# Mutating a nanobody against a RelE/StbE family toxin

The target is a RelE/StbE family addiction module toxin from Lachnospiraceae.

Target sequence: MYEIIFYEDADGYSSIADYIYTLKKKAATDKSSRINLNKIIAFLDLLQEYGTRIGEPVTKHVNGDIWELRPLKNRILFACYKNNTFILLHYFTKKTKKLPQKELEQALRNLNNFKERNG

Starting nanobody, numbered sequentially along the chain: ELQLVESGGGLVQAGGSLTVSCAASGRTFDDHNLGWSRQAPGKERELVAVILADGDIIYADTVKGRFTISRDNAKNTLYLQMNSLKPEDTAMYYCAAWSKFLLGSSYWGQGTQVTVSG

Predicted complex (target, then binder):
């Protein structure tokens, strides 16, 4: 079983965690929020249990250390870190078939910042 | 407390078919994502198939087109129909349930052995 951690910026803020929290608050009254939340939880459970060997449609390798979790239109960019840990780096909503370069660059910046702070 | 018990494993010849079942007790599993995993000796446990609470189904590439996962809510039972079996499918098959509400909350059966010869 893998550990999942959320990337936090210098202020301790995680945009992924905040997004999940927002979905949880809306889930009882908003069907779209409930559907997205349930799929994100399902795919995170699968990632935690099987890692990236679960394959498509759940995970996809992107570039170097960066992978993509694919719950519905949500994309969560993550990397494998030592000791069987996955760092959730960046999320975005898919608008096109290809990963926009700016989203990949943000995930790479976050990974680099994480490594500088945590070794 | 949700409890899962697999059955229906056995010895089957290559090219044959087999259905394994997973009966849930203690409570219903309608709030759970359900799945089958398998583990061969000396290997890590791997995903076989998942049927999510919303009805979406995910198969491992190695079984796609040959295996069918289904659930019967009236019988509180999960099924895996395995066709065109290969020796590589030999493993202990485990039933699993994950809460759709809480990350990391899972229940597992004790497994049923499937052995494919020839």
């Amino acid at each position: 079983m893998y550990e999942i951690i959320f990337y936090e910026d210098a202020d301790g803020y995680s945009s992924i965690a905040d997004y999940i929290y927002t979905l949880k608050k809306k889930a009882a009254t908003d069907k779209s929020s409930r559907i997205n939340l349930n799929k994100i939880i399902a795919f995170l459970d699968l990632l935690q249990e099987y890692g990236t060997r679960i394959g498509e449609p759940v995970t996809k390798h992107v570039n170097g250390d960066i992978w993509e979790l694919r719950p519905l239109k949500n994309r969560i960019l993550f990397a494998c870190y030592k000791n069987n840990t996955f760092i959730l780096l960046h999320y975005f909503t898919k608008k096109t078939k290809k990963l926009p370069q700016k989203e990949l660059e943000q995930a790479l910046r976050n990974l680099n910042n994480f490594k500088e702070r945590n070794g | 407390e949700l409890q899962l018990v697999e059955s229906g494993g056995g010895l089957v010849q290559a090219g044959g078919s087999l259905t394994v079942s997973c009966a849930a007790s203690g409570r219903t599993f309608d709030d759970h994502n359900l799945g089958w995993s398998r583990q061969a000796p000396g290997k890590e446990r791997e995903l076989v198939a998942v049927i999510l609470a919303d009805g979406d189904i995910i198969y491992a590439d190695t079984v796609k087109g040959r295996f069918t996962i289904s659930r019967d809510n009236a019988k509180n039972t999960l099924y895996l129909q395995m066709n065109s079996l290969k020796p590589e499918d030999t493993a202990m098959y485990y039933c699993a349930a994950w809460s759709k509400f809480l990350l990391g909350s899972s229940y597992w059966g004790q497994g049923t052995q499937v052995t494919v010869s020839g």

All structures and binding effects described here are computed predictions, not measurements.

1. The first candidate adds S99R, K100L and S106R to CDR3 of the starting nanobody, the initial reference. Ser99 grazes target Ile41 and Asp45, Lys100 grazes target Asn38 and Ile41, and Ser106 has no steady partner. Owing to these mutations, the modelled complex weakens greatly. No reliable pose emerges, so contacts cannot explain the loss.

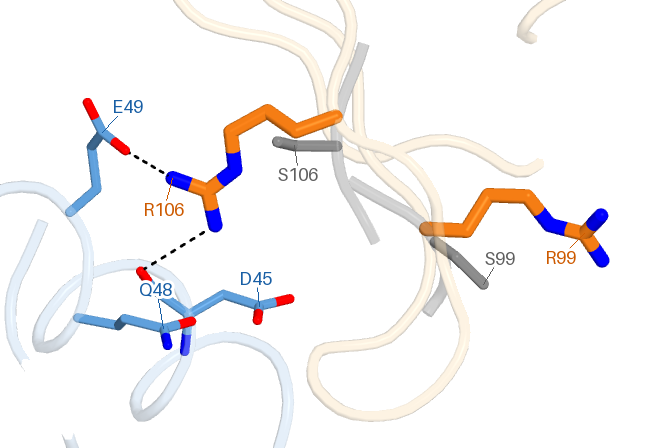
S106R and S99R near target Asp45, Gln48 and Glu49, with old side chains gray, new ones orange and target residues blue. Dashes in these pictures mark polar contacts in a single prediction; only those that persist from model to model count as bonds in the text.

2. In CDR2, L52Y replaces a leucine lying against target Lys39 and Ala42, and I58M an isoleucine against target Phe43 and Pro57. Applied to the reference, the pair strongly disfavors predicted binding. The pose is uncertain; tyrosine may be too bulky here, or methionine too flexible.

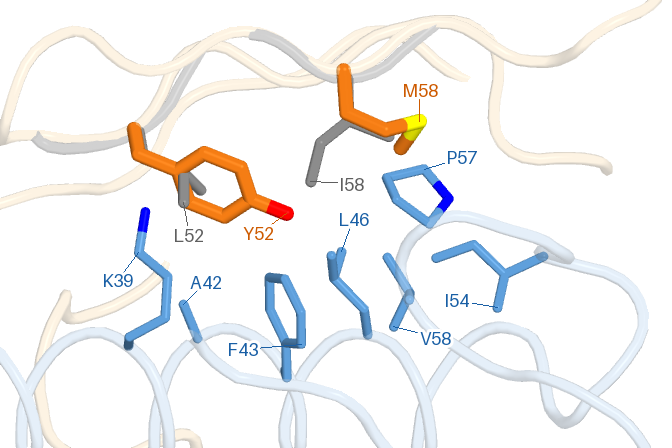
L52Y and I58M laid onto the reference pose, near target Lys39, Ala42, Phe43 and Pro57.

3. V50L and L52F enlarge two CDR2 residues: Val50, which touches target Leu46, and Leu52, beside target Lys39 and Ala42. Scoring them suggests much poorer binding. Both keep their partners and Phe52 also reaches target Phe43, so the extra bulk may crowd the target helix despite adding contact.

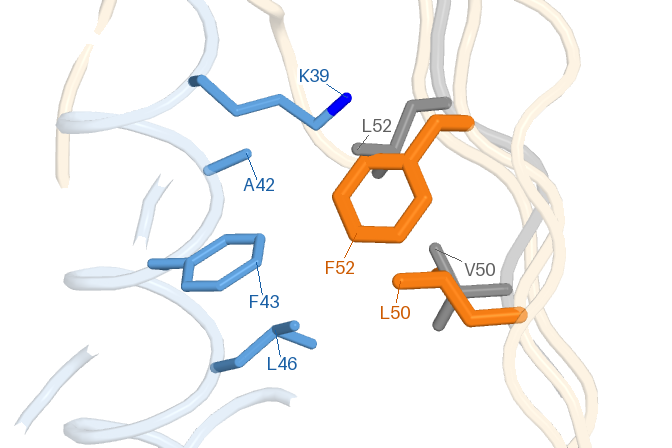
L52F and V50L near target Lys39, Ala42, Phe43 and Leu46.

4. L52F now accompanies W98M and S105Y in CDR3. Trp98 rests on target Asp45 and Tyr50, while Ser105 makes no lasting contact. This variant sharply reduces predicted binding relative to the reference. Without a dependable pose, the cause stays open.

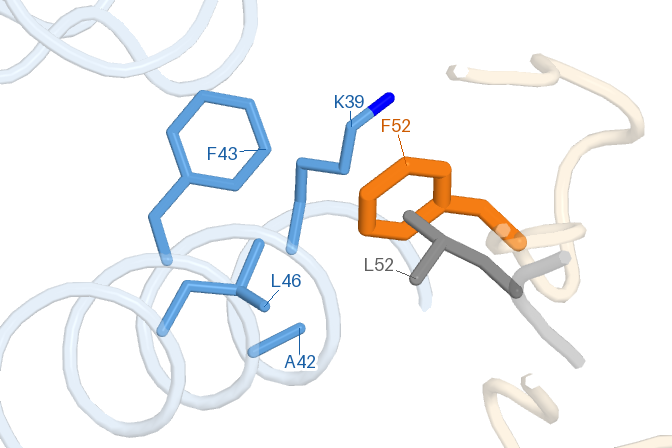
L52F near target Lys39, Ala42, Phe43 and Leu46.

5. D54L, K100I and S105T alter CDR2's Asp54, which forms a salt bridge with target Lys39, the lightly engaged Lys100 and the unengaged Ser105. Given these mutations, the model expects essentially unaltered binding, and they are not kept. Leu54 meets target Ile35 and Ile100 meets target Asn38, packing that may offset the lost charge pair.

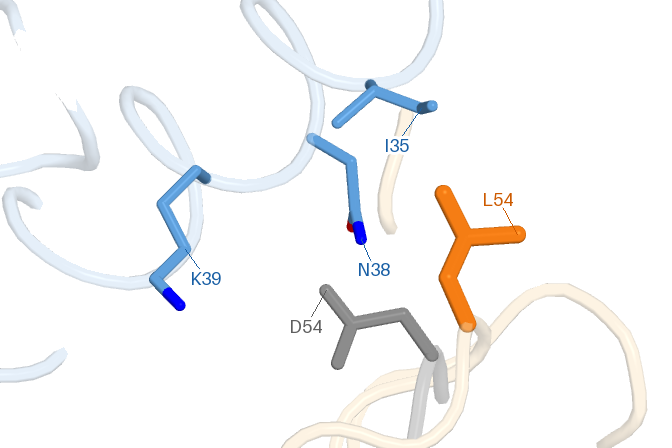
D54L near target Ile35, Asn38 and Lys39.

6. D54T changes the same salt-bridging aspartate, and L103T a CDR3 leucine lying on target Leu44 and Asp45. With these mutations, the modelled complex weakens severely. The pose shifts: Thr54 touches target Asn38 and Thr103 disengages. Binder Asn33 gains a hydrogen bond to target Asp45, and binder Phe101 reaches target Ile4 and Ile41, apparently too little to replace what is lost.

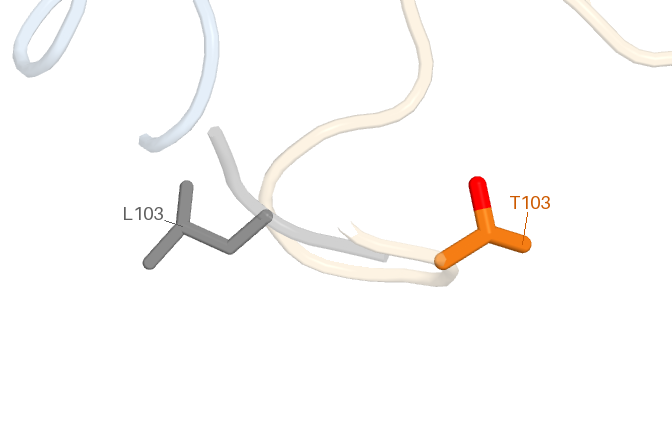
L103T, with the old binder laid onto the new pose and no target residue close enough to draw.

7. W98R, K100Q and L103N change the tryptophan and leucine that touch target Asp45, and the lysine near target Asn38. Applied to the reference, they heavily disfavor computed binding. Arg98 forms salt bridges with target Asp45 and Glu49, and Gln100 hydrogen-bonds to target Asn38. However, Asn103 has no steady partner, and binder Ser37 loses its hydrogen bond to target Tyr50. The new polar contacts seem a poor exchange for hydrophobic packing, perhaps because burying them costs hydration.

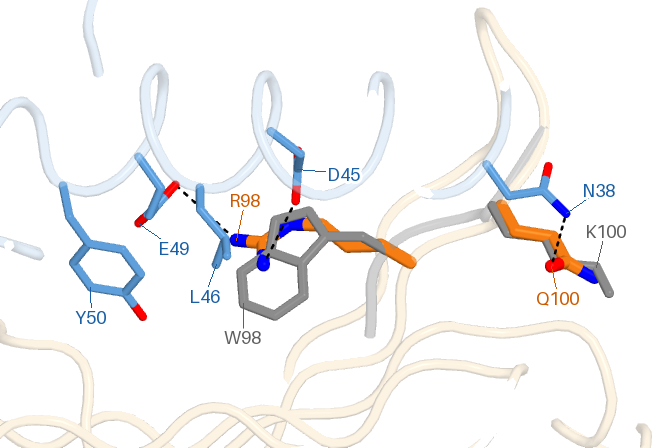
W98R and K100Q near target Asn38, Asp45, Glu49 and Tyr50.

8. K100L and L103Y replace the lysine brushing target Asn38 and Ile41 and the leucine on target Leu44 and Asp45. Scoring suggests far poorer binding. The candidate cannot be placed reliably; an aromatic ring may not fit the leucine's space.

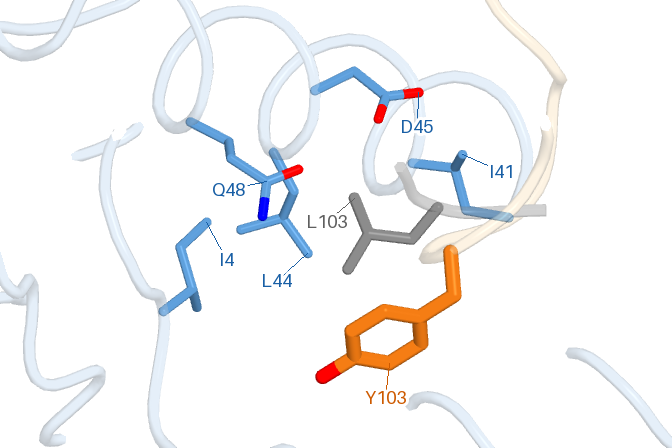
L103Y laid onto the reference pose, near target Ile41, Leu44, Asp45 and Gln48.

9. L103K puts a charge at that same leucine, and G104V adds a side chain to a glycine whose backbone hydrogen-bonds to target Asp45. The predicted effect is a large reduction in binding. No trustworthy pose results. Lysine may suit the hydrophobic contact poorly, or valine may forbid a backbone shape that glycine allows.

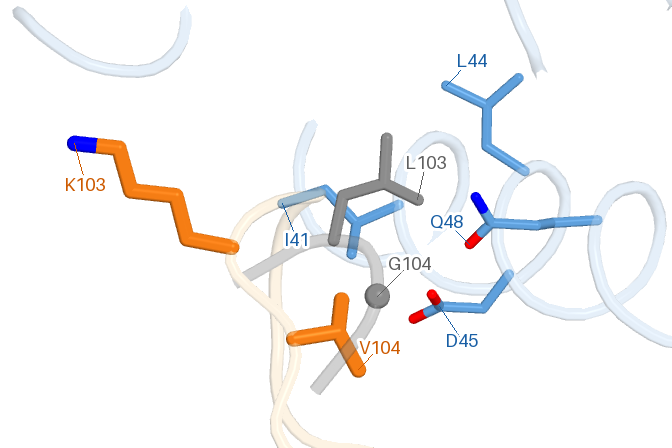
L103K and G104V laid onto the reference pose, near target Leu44, Asp45 and Gln48.

10. L52M and I58F exchange the branched CDR2 residues that cover target Lys39, Ala42, Phe43 and Pro57. Given this pair, the model expects greatly diminished binding. The pose is unresolved, but since both replacements are hydrophobic, shape probably matters here as well.

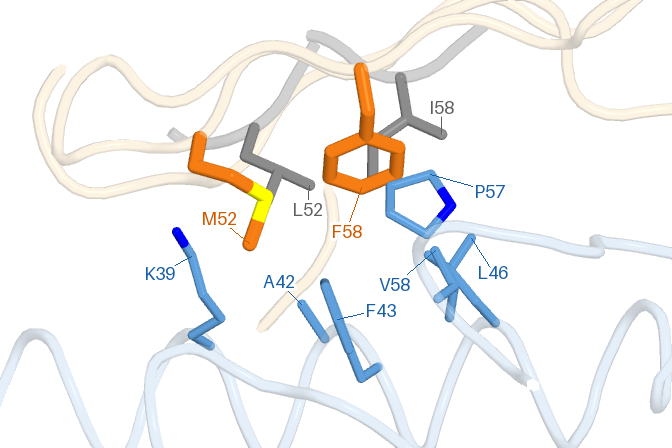
I58F and L52M near target Lys39, Ala42, Phe43 and Pro57.

11. L52I moves the branch point of the side chain on target Lys39 and Ala42, while W98M removes the ring on target Asp45 and Tyr50. Owing to these mutations, the predicted complex weakens. Ile52 keeps its partners and adds target Phe43, Met98 touches target Leu46 instead, and binder Ser37 loses its bond to target Tyr50. Reduced contact with that tyrosine may explain the decline.

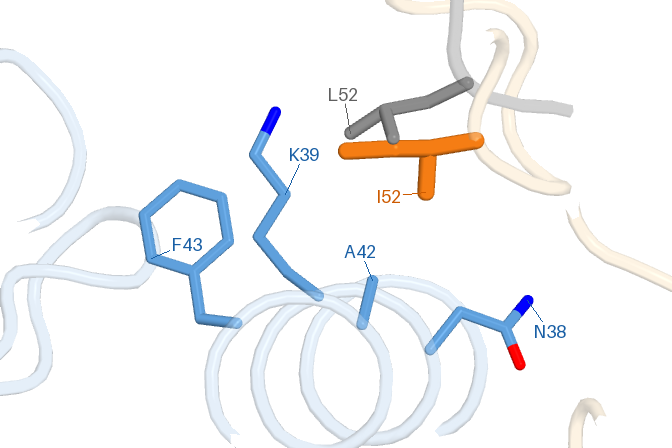
L52I near target Asn38, Lys39, Ala42 and Phe43.

12. W98I and L103I place isoleucine at two CDR3 positions that together cover target Leu44, Asp45 and Tyr50. Applied to the reference, they strongly disfavor modelled binding. Ile98 retains the tryptophan's partners, but Ile103 loses steady contact, suggesting that leucine's shape matters in this pose.

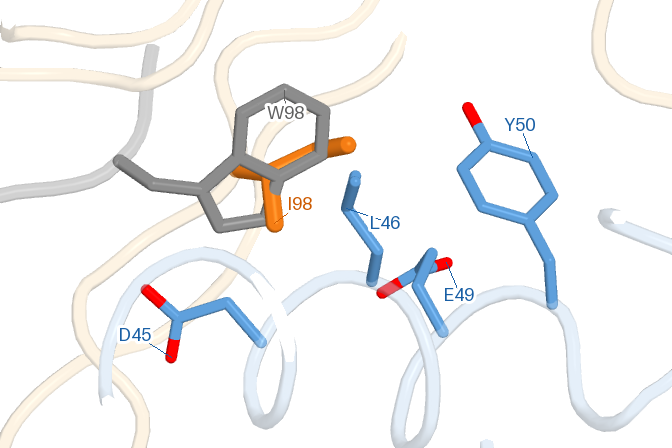
W98I near target Asp45, Leu46, Glu49 and Tyr50.

13. W98K and G104R put positive charges at two positions contacting target Asp45, and F101L trims a residue that skims target Ile41. Scoring the three suggests much poorer binding. No credible pose shows why, though facing an acidic patch apparently does not guarantee that basic residues help.

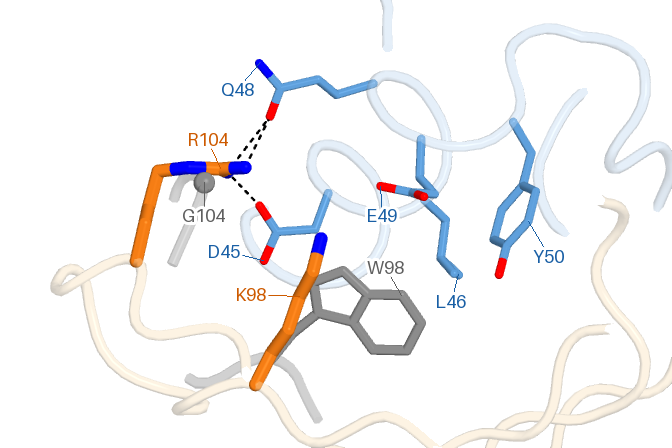
W98K and G104R near target Asp45, Gln48, Glu49 and Tyr50.

14. L52Q and L103N substitute amides for the leucine on target Lys39 and Ala42 and the leucine on target Leu44 and Asp45. Relative to the reference, the variant greatly reduces predicted binding. Its placement is uncertain, but losing two hydrophobic contacts is a plausible cause.

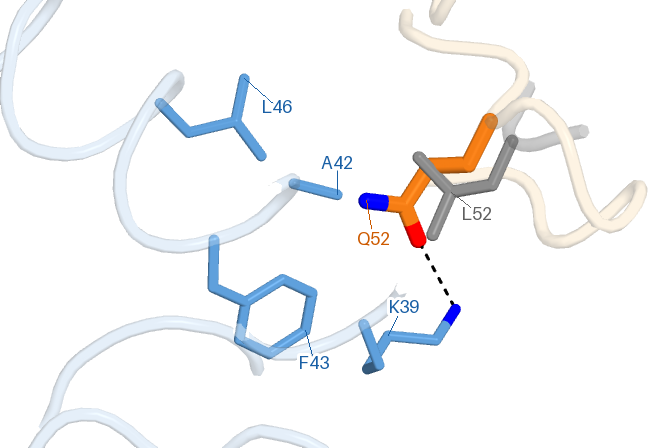
L52Q near target Lys39, Ala42, Phe43 and Leu46.

15. S99R, K100L and L102E alter CDR3 residues that only brush the target: Ser99 and Leu102 at target Ile41 and Asp45, and Lys100 at target Asn38 and Ile41. Given these mutations, the model expects improved binding, and this candidate becomes the reference. The new side chains still make little contact, but binder Phe101 now settles against target Arg34, Leu37 and Asn38, so the loop may present its ring better. Candidate 1 shares S99R and K100L, which implies that S106R hurts, L102E helps, or both.

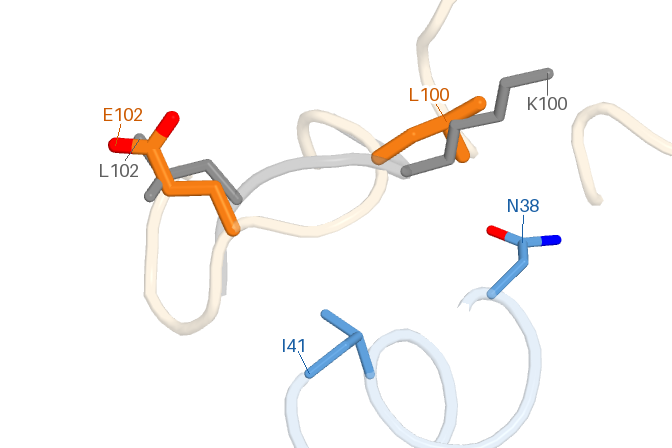
L102E and K100L near target Asn38 and Ile41.

16. N33Q and W98V are added to the new reference, where Asn33 of CDR1 hydrogen-bonds to target Asn38 and Trp98 lies on target Asp45, Leu46 and Tyr50. Owing to the pair, the modelled complex strengthens, and both are kept. Gln33 lies against target Ala42 and Asp45, hydrogen-bonding to the latter, while Val98 touches target Asp45 and Glu49. The pose shifts: binder Leu52 gains target Phe43 and Leu46, and binder Leu100 reaches target Met1. In the framework, Ser37 loses its bond to target Tyr50, while Glu44's packing and Arg45's backbone bond with target Arg53 disappear. The smaller valine and longer glutamine may together let the nanobody reseat on the helix, but neither is tested alone.

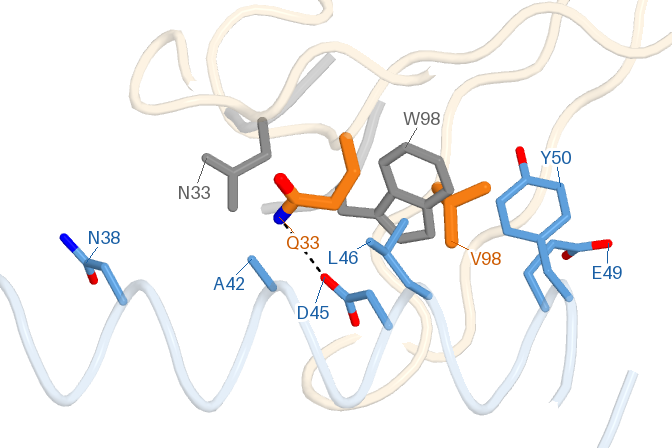
W98V and N33Q near target Asn38, Ala42, Asp45, Glu49 and Tyr50.

Candidate 16 is the best design. It carries N33Q, W98V, S99R, K100L and L102E, has a confidently modelled interface, and is predicted to bind far better than the starting nanobody.

Final sequence: ELQLVESGGGLVQAGGSLTVSCAASGRTFDDHQLGWSRQAPGKERELVAVILADGDIIYADTVKGRFTISRDNAKNTLYLQMNSLKPEDTAMYYCAAVRLFELGSSYWGQGTQVTVSG

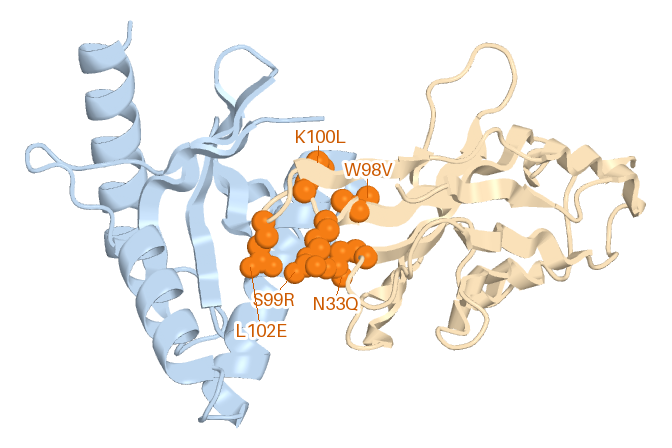
The final complex, with the target pale blue, the binder pale orange and side chains that differ from the start as orange spheres.

The predictions favor a binder that covers the target's helical face from Lys39 to Tyr50 with moderately sized aliphatic side chains. Binder Val50 and Leu52 cover target Ala42, Phe43 and Leu46, binder Ile58 meets target Pro57 and Val58, and framework Leu47 meets target Tyr50 and Ile54. In CDR3, Val98, Leu100 and aromatic Phe101 add packing, the last against target Phe6 and Leu44.

Target Asp45 and Glu49 are best served in these models by neutral hydrogen-bond donors: binder Gln33 and the CDR3 backbone for the former, binder Ser106 and Trp108 for the latter. Binder acids meet the target's basic residues, Glu44 pairing with target Arg53 and Asp54 and Asp56 with target Lys39, although Asp54 appears replaceable.

The predictions discourage extra bulk at binder positions 50, 52 and 58, and positive charge at 98, 103, 104 or 106. Every candidate replacing binder Leu52, Leu103 or Gly104 also fares worse, although the last two are not among the final pose's main contacts. These cautions all come from combined mutations of the starting design, and context may change them, as at position 98, where isoleucine belongs to a losing pair and the similar valine to a winning one.